# Designing a minibinder for a bacterial acyl-CoA thioesterase

The target is a bacterial acyl-CoA thioesterase, an enzyme that hydrolyzes thioesters of coenzyme A. Its site centers on an exposed β-strand, which pairs with the third strand of a 65-residue minibinder.

Target sequence: MAPPGATLSQLEHRVGFYETDAMGVVHHSNYLRFFERARALWLREHDRPYSEYMEMGLHFAVTRSEVDHHDSARFDDLLQVTAWAEWVRGASLRIAYSVACGARPIASGATEHASISSENGRVRRIPAEARGRLQALASPS

Starting binder: SREEAAKALVERYRERYPGEIEAEFEDHEGRPAIVLIITQGRKEIILYFPVDWKEFTERDLRRLR

Modelled complex:
């Protein structure tokens, strides 16, 4: 669950047939895709669209993903996928997520990202103005 | 070789992460990577080591915190 006062985004996602196994249960790998969509929305709503970072030659590459499975989701379930920033450092950041179907907790997790140059793959500091904004967004109030 | 690198990564992380550890070679975000999938009951931890990152290390991340 997001901490009180977190800057968050929520995405509604209706589970499609392609996301499920033969029994109609969401394959666990799809939670990372749900996280990615919620993260993209969070950036768009509170910071800037990810494409603007790409135009700057910067990529927030995933270095770690965590998924805690609480319950199954099934074909045609309407999921609420929530994202918020937990911390932002000089060249890395962590986004947390929760997934629910109504009152049912489905999954939770986090991703960590390194800021790298798209040109050569080397670690690059998050530009100072973006880092300041992202750090403020990661501080609940 | 990438197989040797994957073996080394599994051994490096085995003591730190009890549970099942699998290594896979995947295209991650359009880049080839060694991926460690660590399963601990209901929790999955996935670590990504893109092979085309030139000088990326955990040390580099900590240095820039």
């Amino acid at each position: 669950m997001a901490p009180p006062g977190a800057t968050l985004s929520q995405l509604e996602h209706r589970v499609g047939f392609y996301e499920t196994d033969a029994m109609g249960v969401v394959h666990h790998s799809n939670y990372l895709r749900f996280f990615e969509r919620a993260r993209a929305l969070w950036l768009r709503e509170h910071d800037r669209p990810y494409s603007e970072y790409m135009e700057m030659g910067l990529h927030f590459a995933v270095t770690r993903s965590e998924v805690d499975h609480h319950d199954s989701a099934r074909f045609d379930d309407l999921l609420q996928v929530t994202a918020w920033a937990e911390w932002v450092r000089g060249a890395s950041l962590r986004i947390a997520y929760s997934v629910a179907c109504g009152a049912r907790p489905i999954a939770s997790g986090a991703t960590e990202h390194a800021s790298i140059s798209s040109e050569n793959g080397r670690v690059r500091r998050i530009p100072a103005e973006a880092r300041g904004r992202l750090q403020a967004l990661a501080s609940p109030s | 070789s990438r197989e040797e690198a994957a073996k080394a990564l599994v051994e490096r992380y085995r003591e730190r992460y009890p549970g099942e550890i699998e290594a896979e070679f995947e295209d991650h975000e359009g880049r080839p990577a060694i991926v460690l999938i660590i399963t601990q009951g209901r929790k999955e931890i996935i670590l990504y080591f893109p092979v085309d990152w030139k000088e990326f290390t955990e040390r580099d991340l900590r240095r820039l915190r």

Every structure and outcome here is computed rather than measured. Each round makes substitutions in the baseline, the best design so far. Target residues are marked as such; all others belong to the binder.

## What comes of tryptophan in place of Arg42 and leucine in place of Phe56?

The variant scores far below the baseline. Arg42 normally hydrogen-bonds to the backbone of target His69 and His70, while Phe56 rests against target Thr63, Ala114 and Val123. No reliable pose emerges to show which loop substitution matters.

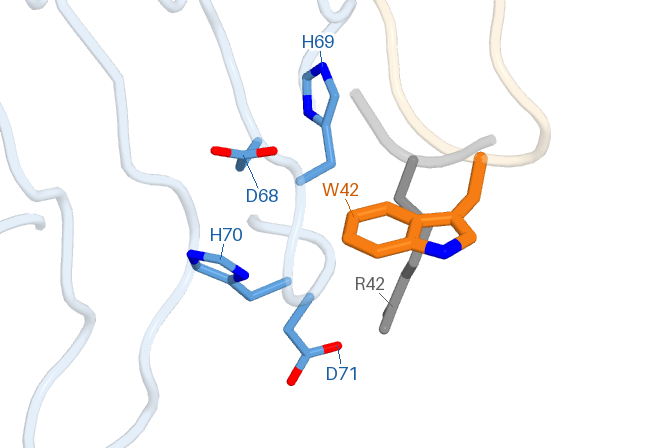
Tryptophan (orange) in place of Arg42 (gray), overlaid on the baseline pose, with target Asp68, His69, His70 and Asp71 (blue). These views use one predicted model apiece and draw its polar contacts as dashes; the discussion ignores those that don't recur across predictions.

## What about alanine in place of Leu47, isoleucine in place of Asp60 and phenylalanine in place of Leu61?

This is a predicted loss. On the pairing strand, alanine seems too short to reproduce leucine's packing against target Arg64. In the second helix, position 60 loses target Val123, and Phe61 finds no lasting partner.

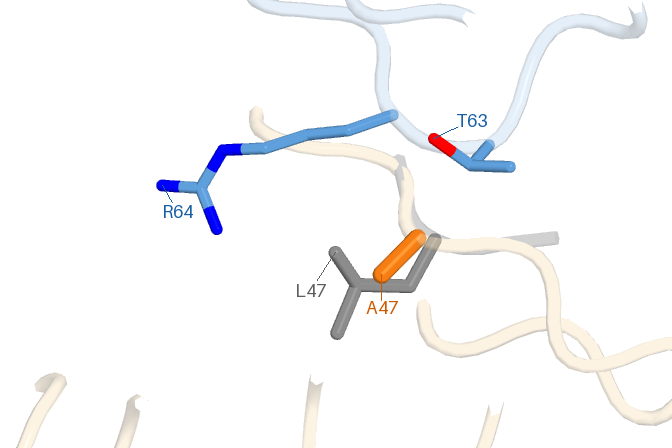
Alanine in place of Leu47, beside target Thr63 and Arg64.

## How do phenylalanine in place of His28 and arginine in place of both Glu44 and Phe56 fare?

The calculation disfavors them, and the binder shifts. Position 44 loses its hydrogen bond to target His28. Arg56 trades largely nonpolar packing for a spot beside target Arg122, where like charges may repel.

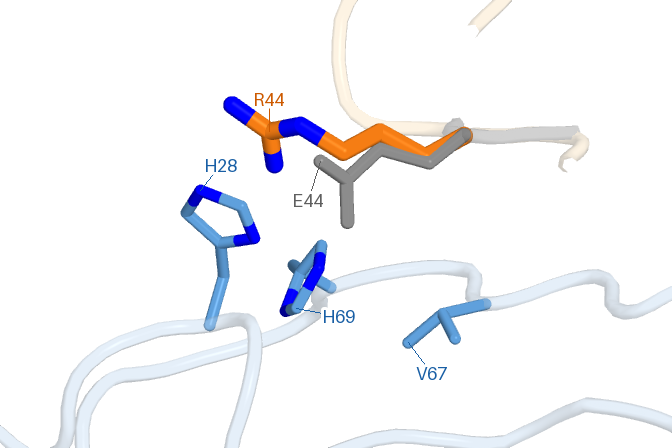
Arginine in place of Glu44, near target His28, Val67 and His69.

## What follows from phenylalanine in place of Leu61 and asparagine in place of Leu64?

They are predicted to diminish binding sharply. In the baseline's second helix, Leu64 lies against target Ala91 and Arg125. Polar asparagine may suit that spot poorly, but there is no dependable pose to inspect.

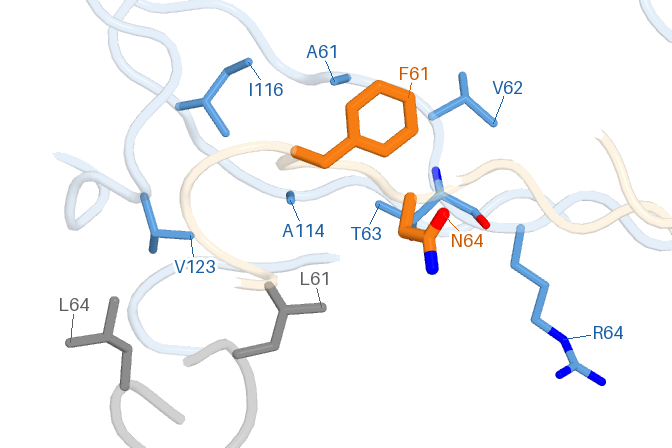
Asparagine in place of Leu64 and phenylalanine in place of Leu61, overlaid on the baseline pose near target Thr63, Ala114 and Val123.

## What happens with serine in place of Glu29 and asparagine in place of Tyr48?

The pair scores below the baseline. Ser29 lets go of target His59, Ala61 and Val62. Asn48 keeps the backbone pairing but loses tyrosine's contacts with target Arg64 and Ser65, probably for lack of reach.

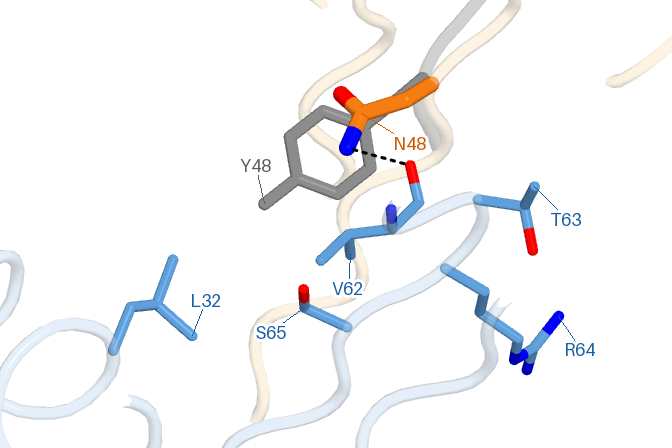
Asparagine in place of Tyr48, along target Val62 through Ser65.

## What about threonine in place of Arg42, tyrosine in place of Lys43 and tryptophan in place of Arg65?

The predicted loss is large, and the binder cannot be placed with confidence. The original residues meet target His69, Asp68 and Arg89, respectively. Three positive charges vanish together, so no single cause stands out.

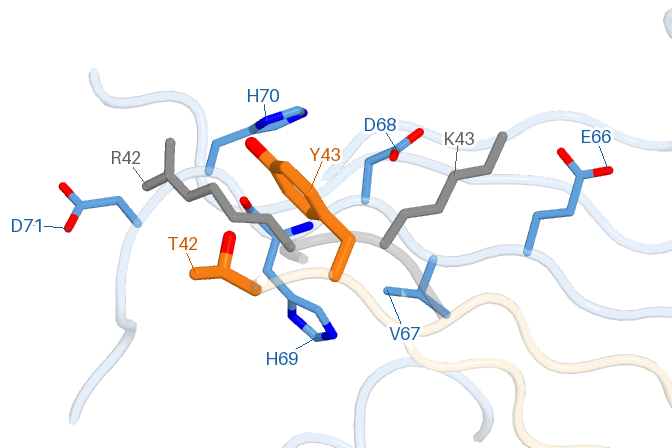
Threonine in place of Arg42 and tyrosine in place of Lys43, overlaid on the baseline pose along target Glu66 through Asp71.

## How do aspartate in place of Glu44, phenylalanine in place of Tyr48 and lysine in place of Glu55 fare?

Together they are predicted to diminish binding. The shorter Asp44 misses target His28, Phe48 lacks the hydroxyl that bonds to target Ser65, and Lys55 forfeits a salt bridge to target Arg122. Backbone pairing survives, suggesting that side chains matter too.

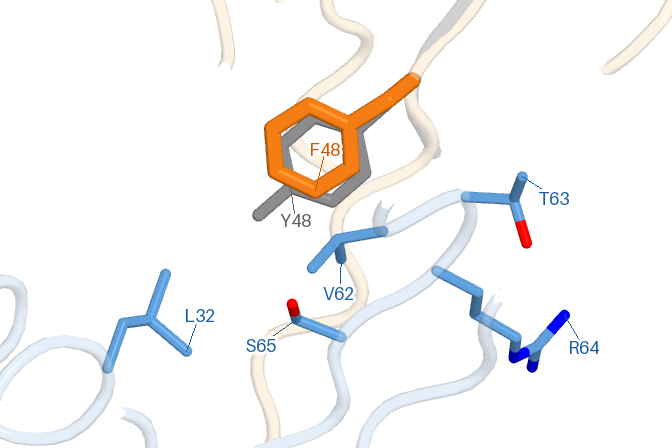
Phenylalanine in place of Tyr48, along target Val62 through Ser65.

## What comes of aspartate in place of Glu44, phenylalanine in place of Trp53 and valine in place of Leu61?

The calculation strongly disfavors them and yields no trustworthy pose. All three side chains shrink, possibly weakening Glu44's link to target His28 and Trp53's cover over target Thr63, Ala114 and Ile116.

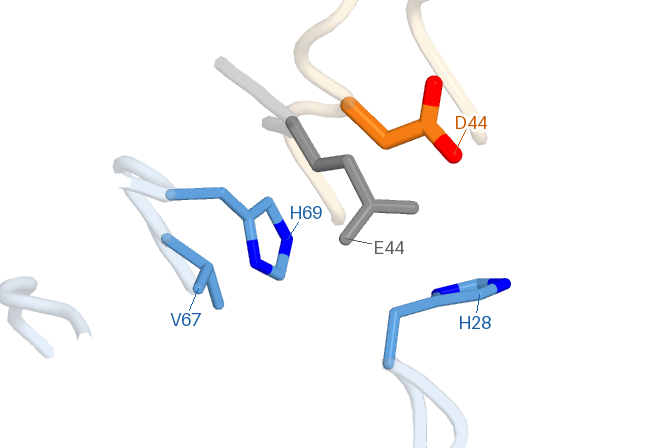
Aspartate in place of Glu44, overlaid on the baseline pose near target His28, Val67 and His69.

## What happens with aspartate in place of Glu29, methionine in place of Arg31 and lysine in place of Leu64?

The variant scores about level with the baseline and is not kept. Asp29 loses its hold on the target, and Lys64 gives up leucine's packing. New contacts, Met31 with target Ile116 and Ile46 with target Leu32, may compensate.

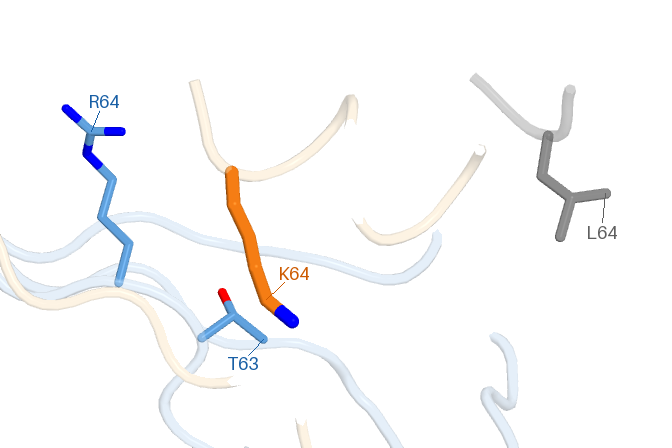
Lysine in place of Leu64 near target Thr63 and Arg64, with the old binder overlaid on the new pose.

## What about asparagine in place of Arg42 and valine in place of Glu44?

The result is a predicted loss. Both positions keep their backbone pairing, but Asn42 drops the hydrogen bond to target His70, and nonpolar valine cannot reproduce glutamate's bonds to target His28 and His69.

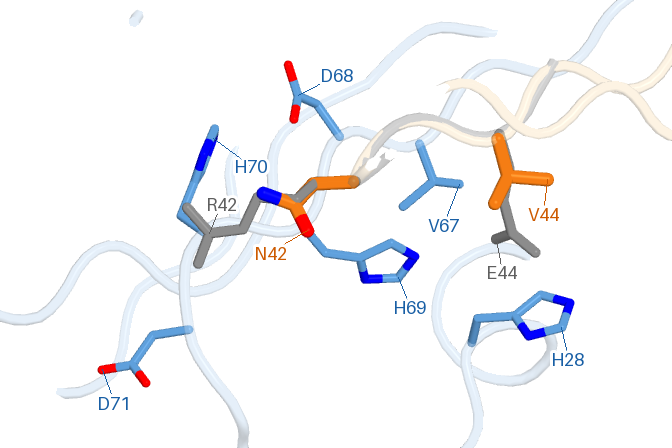
Valine in place of Glu44 and asparagine in place of Arg42, near target His28, His69 and His70.

## What follows from tryptophan in place of Tyr17 and glutamate in place of Ile45?

This design scores far below the baseline, with its placement uncertain. It removes the tyrosine that hydrogen-bonds to target Arg64. Ile45 only grazes target Glu66, but a negative charge there might be repelled.

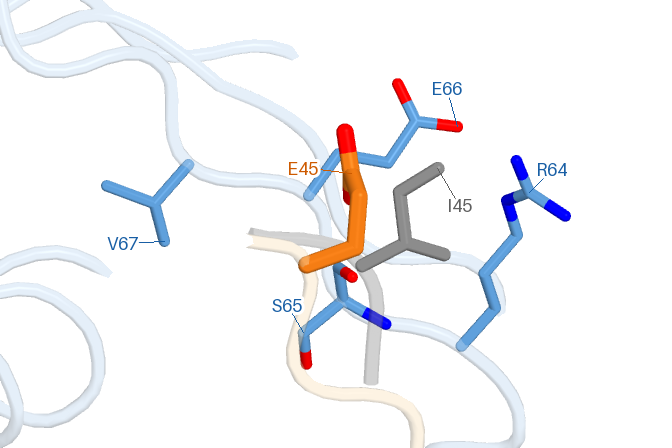
Glutamate in place of Ile45, overlaid on the baseline pose along target Arg64 through Val67.

## How do phenylalanine in place of Ile46 and methionine in place of Leu64 fare?

They are predicted to boost binding, and both enter the baseline. Phe46 keeps the pairing with target Ser65, while its larger ring reaches target Leu32. Flexible Met64 settles against target Ala114 and Val123, and Lys43 gains a salt bridge to target Glu66. Better nonpolar packing plausibly helps, though neither substitution is tested alone.

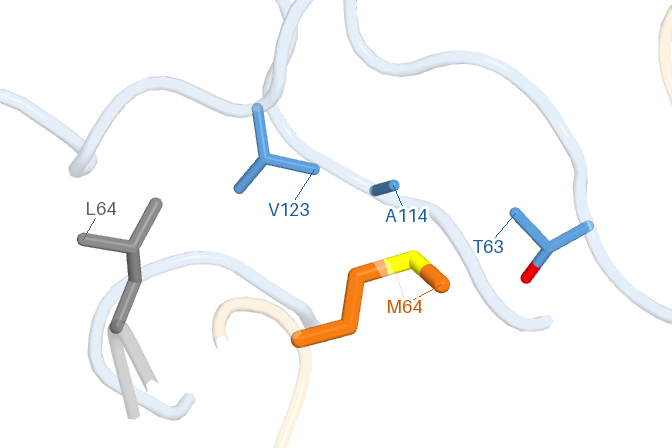
Methionine in place of Leu64 near target Thr63, Ala114 and Val123, with the old binder overlaid on the new pose.

## What comes of valine in place of Ala8, methionine in place of Asp27 and arginine in place of Lys43?

Predicted binding is essentially unchanged, so the baseline stays. Arg43 bridges to target Asp68 as well as Glu66, perhaps offset by the loss of Asp60's salt bridge to target Arg122. Positions 8 and 27 remain off the interface.

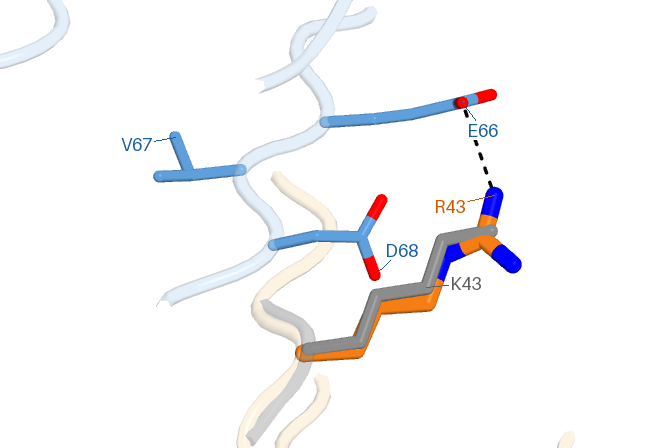
Arginine in place of Lys43, beside target Glu66, Val67 and Asp68.

## What about isoleucine in place of Phe46, phenylalanine in place of Leu47 and aspartate in place of Glu55?

The calculation disfavors this set. Ile46 no longer reaches target Leu32, consistent with a role for the ring. Phe47 still lies against target Arg64, but Tyr17's hydrogen bond to that residue disappears, as does Lys43's salt bridge.

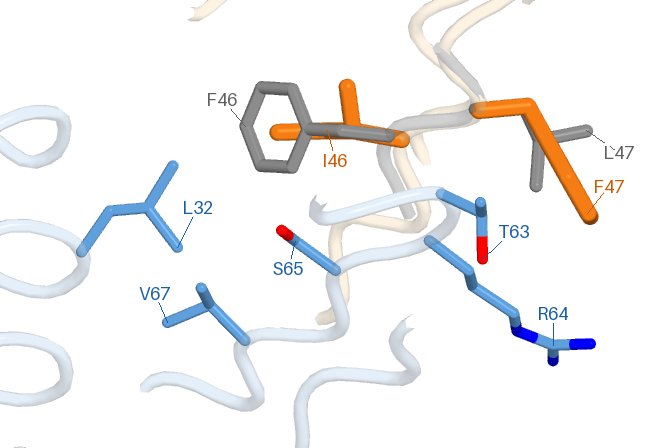
Isoleucine in place of Phe46 and phenylalanine in place of Leu47, near target Leu32, Arg64 and Ser65.

## What happens with arginine in place of Glu44 and isoleucine in place of Phe46?

A large predicted loss follows, without a credible pose. The baseline residues engage target His28, His69 and Leu32, so the pair may weaken polar and nonpolar anchors on the same strand.

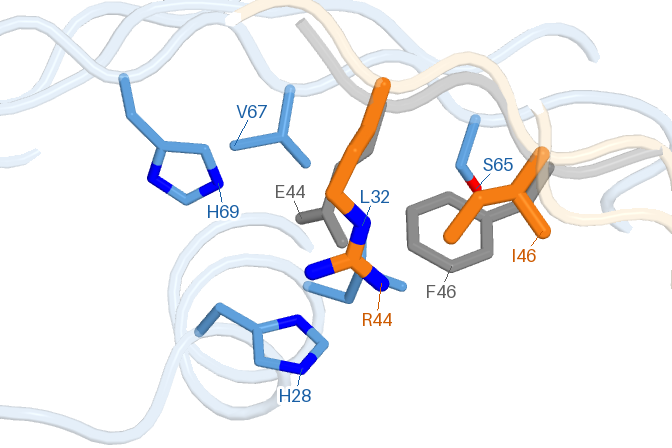
Isoleucine in place of Phe46 and arginine in place of Glu44, overlaid on the baseline pose near target His28, Leu32 and His69.

## What follows from arginine in place of Lys43, glutamate in place of Lys54 and lysine in place of Glu55?

The calculation favors the trio, which joins the baseline. Arginine's broad charged group bridges target Glu66 and Asp68, despite nearby target Arg64. Glu54 and Lys55 make no lasting target contact. Since the same bridges bring no net gain in round 13, contacts do not fully explain this result.

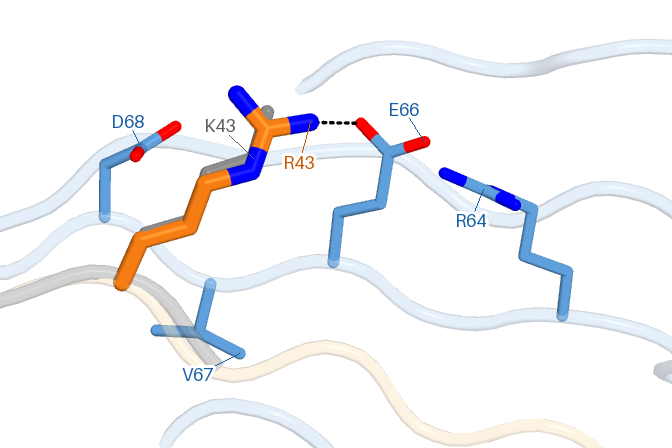
Arginine in place of Lys43, beside target Arg64, Glu66 and Asp68.

## How do asparagine in place of Arg43 and isoleucine in place of Tyr48 fare?

They score far below the baseline, leaving the pose unresolved. Neutral asparagine cannot form arginine's salt bridges, and isoleucine lacks the ring and hydroxyl that engage target Val62 through Ser65. Either could contribute.

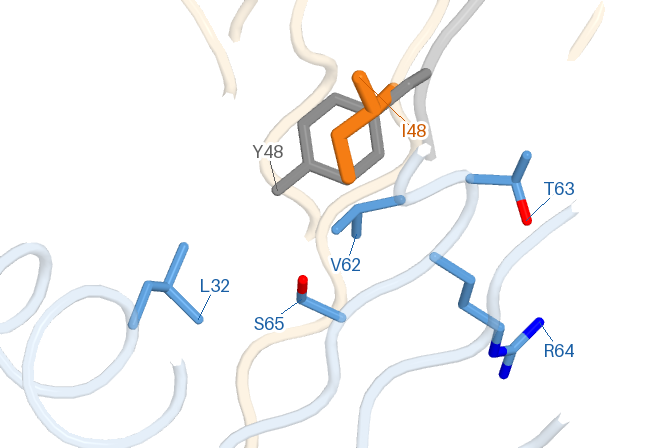
Isoleucine in place of Tyr48, with target Leu32 and Val62 through Ser65.

## What about leucine in place of Arg31 and glutamine in place of Phe46?

These are predicted to diminish binding. Leu31 gains contact with target Ile116, but polar Gln46 loses the ring's packing against target Leu32 and Ser65. Glu29 also releases target Val62.

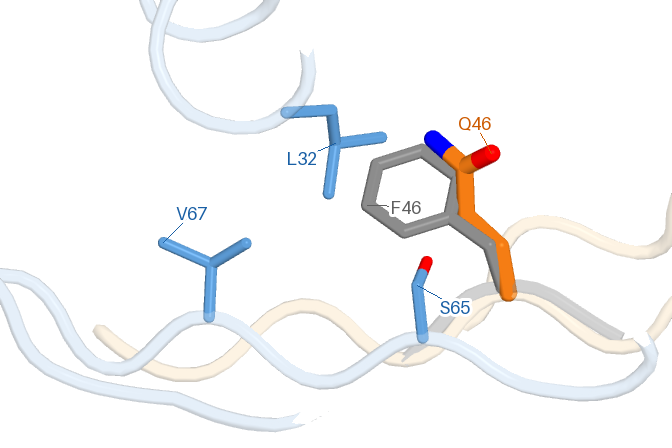
Glutamine in place of Phe46, near target Leu32, Ser65 and Val67.

## What comes of aspartate in place of Glu29, leucine in place of Arg42 and tyrosine in place of Phe46?

The variant scores below the baseline. Tyr46 preserves the ring's contacts, while Asp29 disengages and Leu42 loses the bond to target His70. Asp29 also appears in the neutral ninth round, so it may not be the cause.

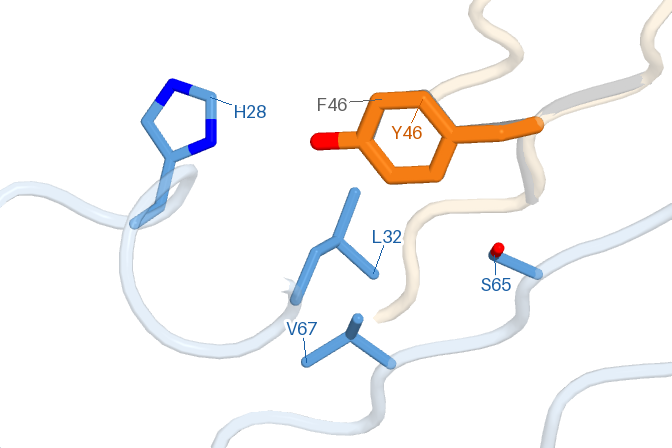
Tyrosine in place of Phe46, near target His28, Leu32, Ser65 and Val67.

## The resulting design

The best design comes from round 16 and scores far above the start. It carries Arg43, Phe46, Glu54, Lys55 and Met64.

Final binder: SREEAAKALVERYRERYPGEIEAEFEDHEGRPAIVLIITQGRREIFLYFPVDWEKFTERDLRRMR

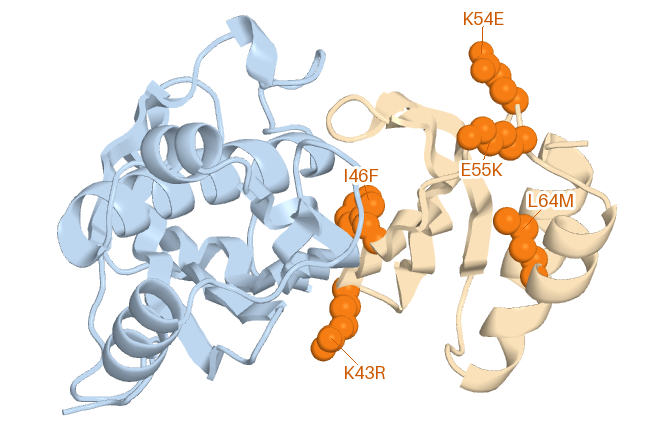
The final complex, with the target pale blue, the binder pale orange and side chains that differ from the start as orange spheres.

## What does this target want from a binder?

The predictions favor backbone pairing from binder positions 42, 44, 46 and 48 to target His69, Val67, Ser65 and Thr63, respectively. Along that stretch they favor arginine at 42 near target His70, a positive side chain at 43 facing target Glu66 and Asp68, and glutamate at 44 reaching target His28 and His69. Next come phenylalanine at 46 against target Leu32, leucine at 47 against target Arg64, and tyrosine at 48 bonding to target Ser65. Tyr17 and Glu29 add flanking hydrogen bonds.

The calculation disfavors combinations that replace Arg42, shorten Glu44 or remove its negative charge, take the ring from Phe46, or strip Tyr48 of its ring or hydroxyl. Because the substitutions always come in groups, each single-position preference remains an inference.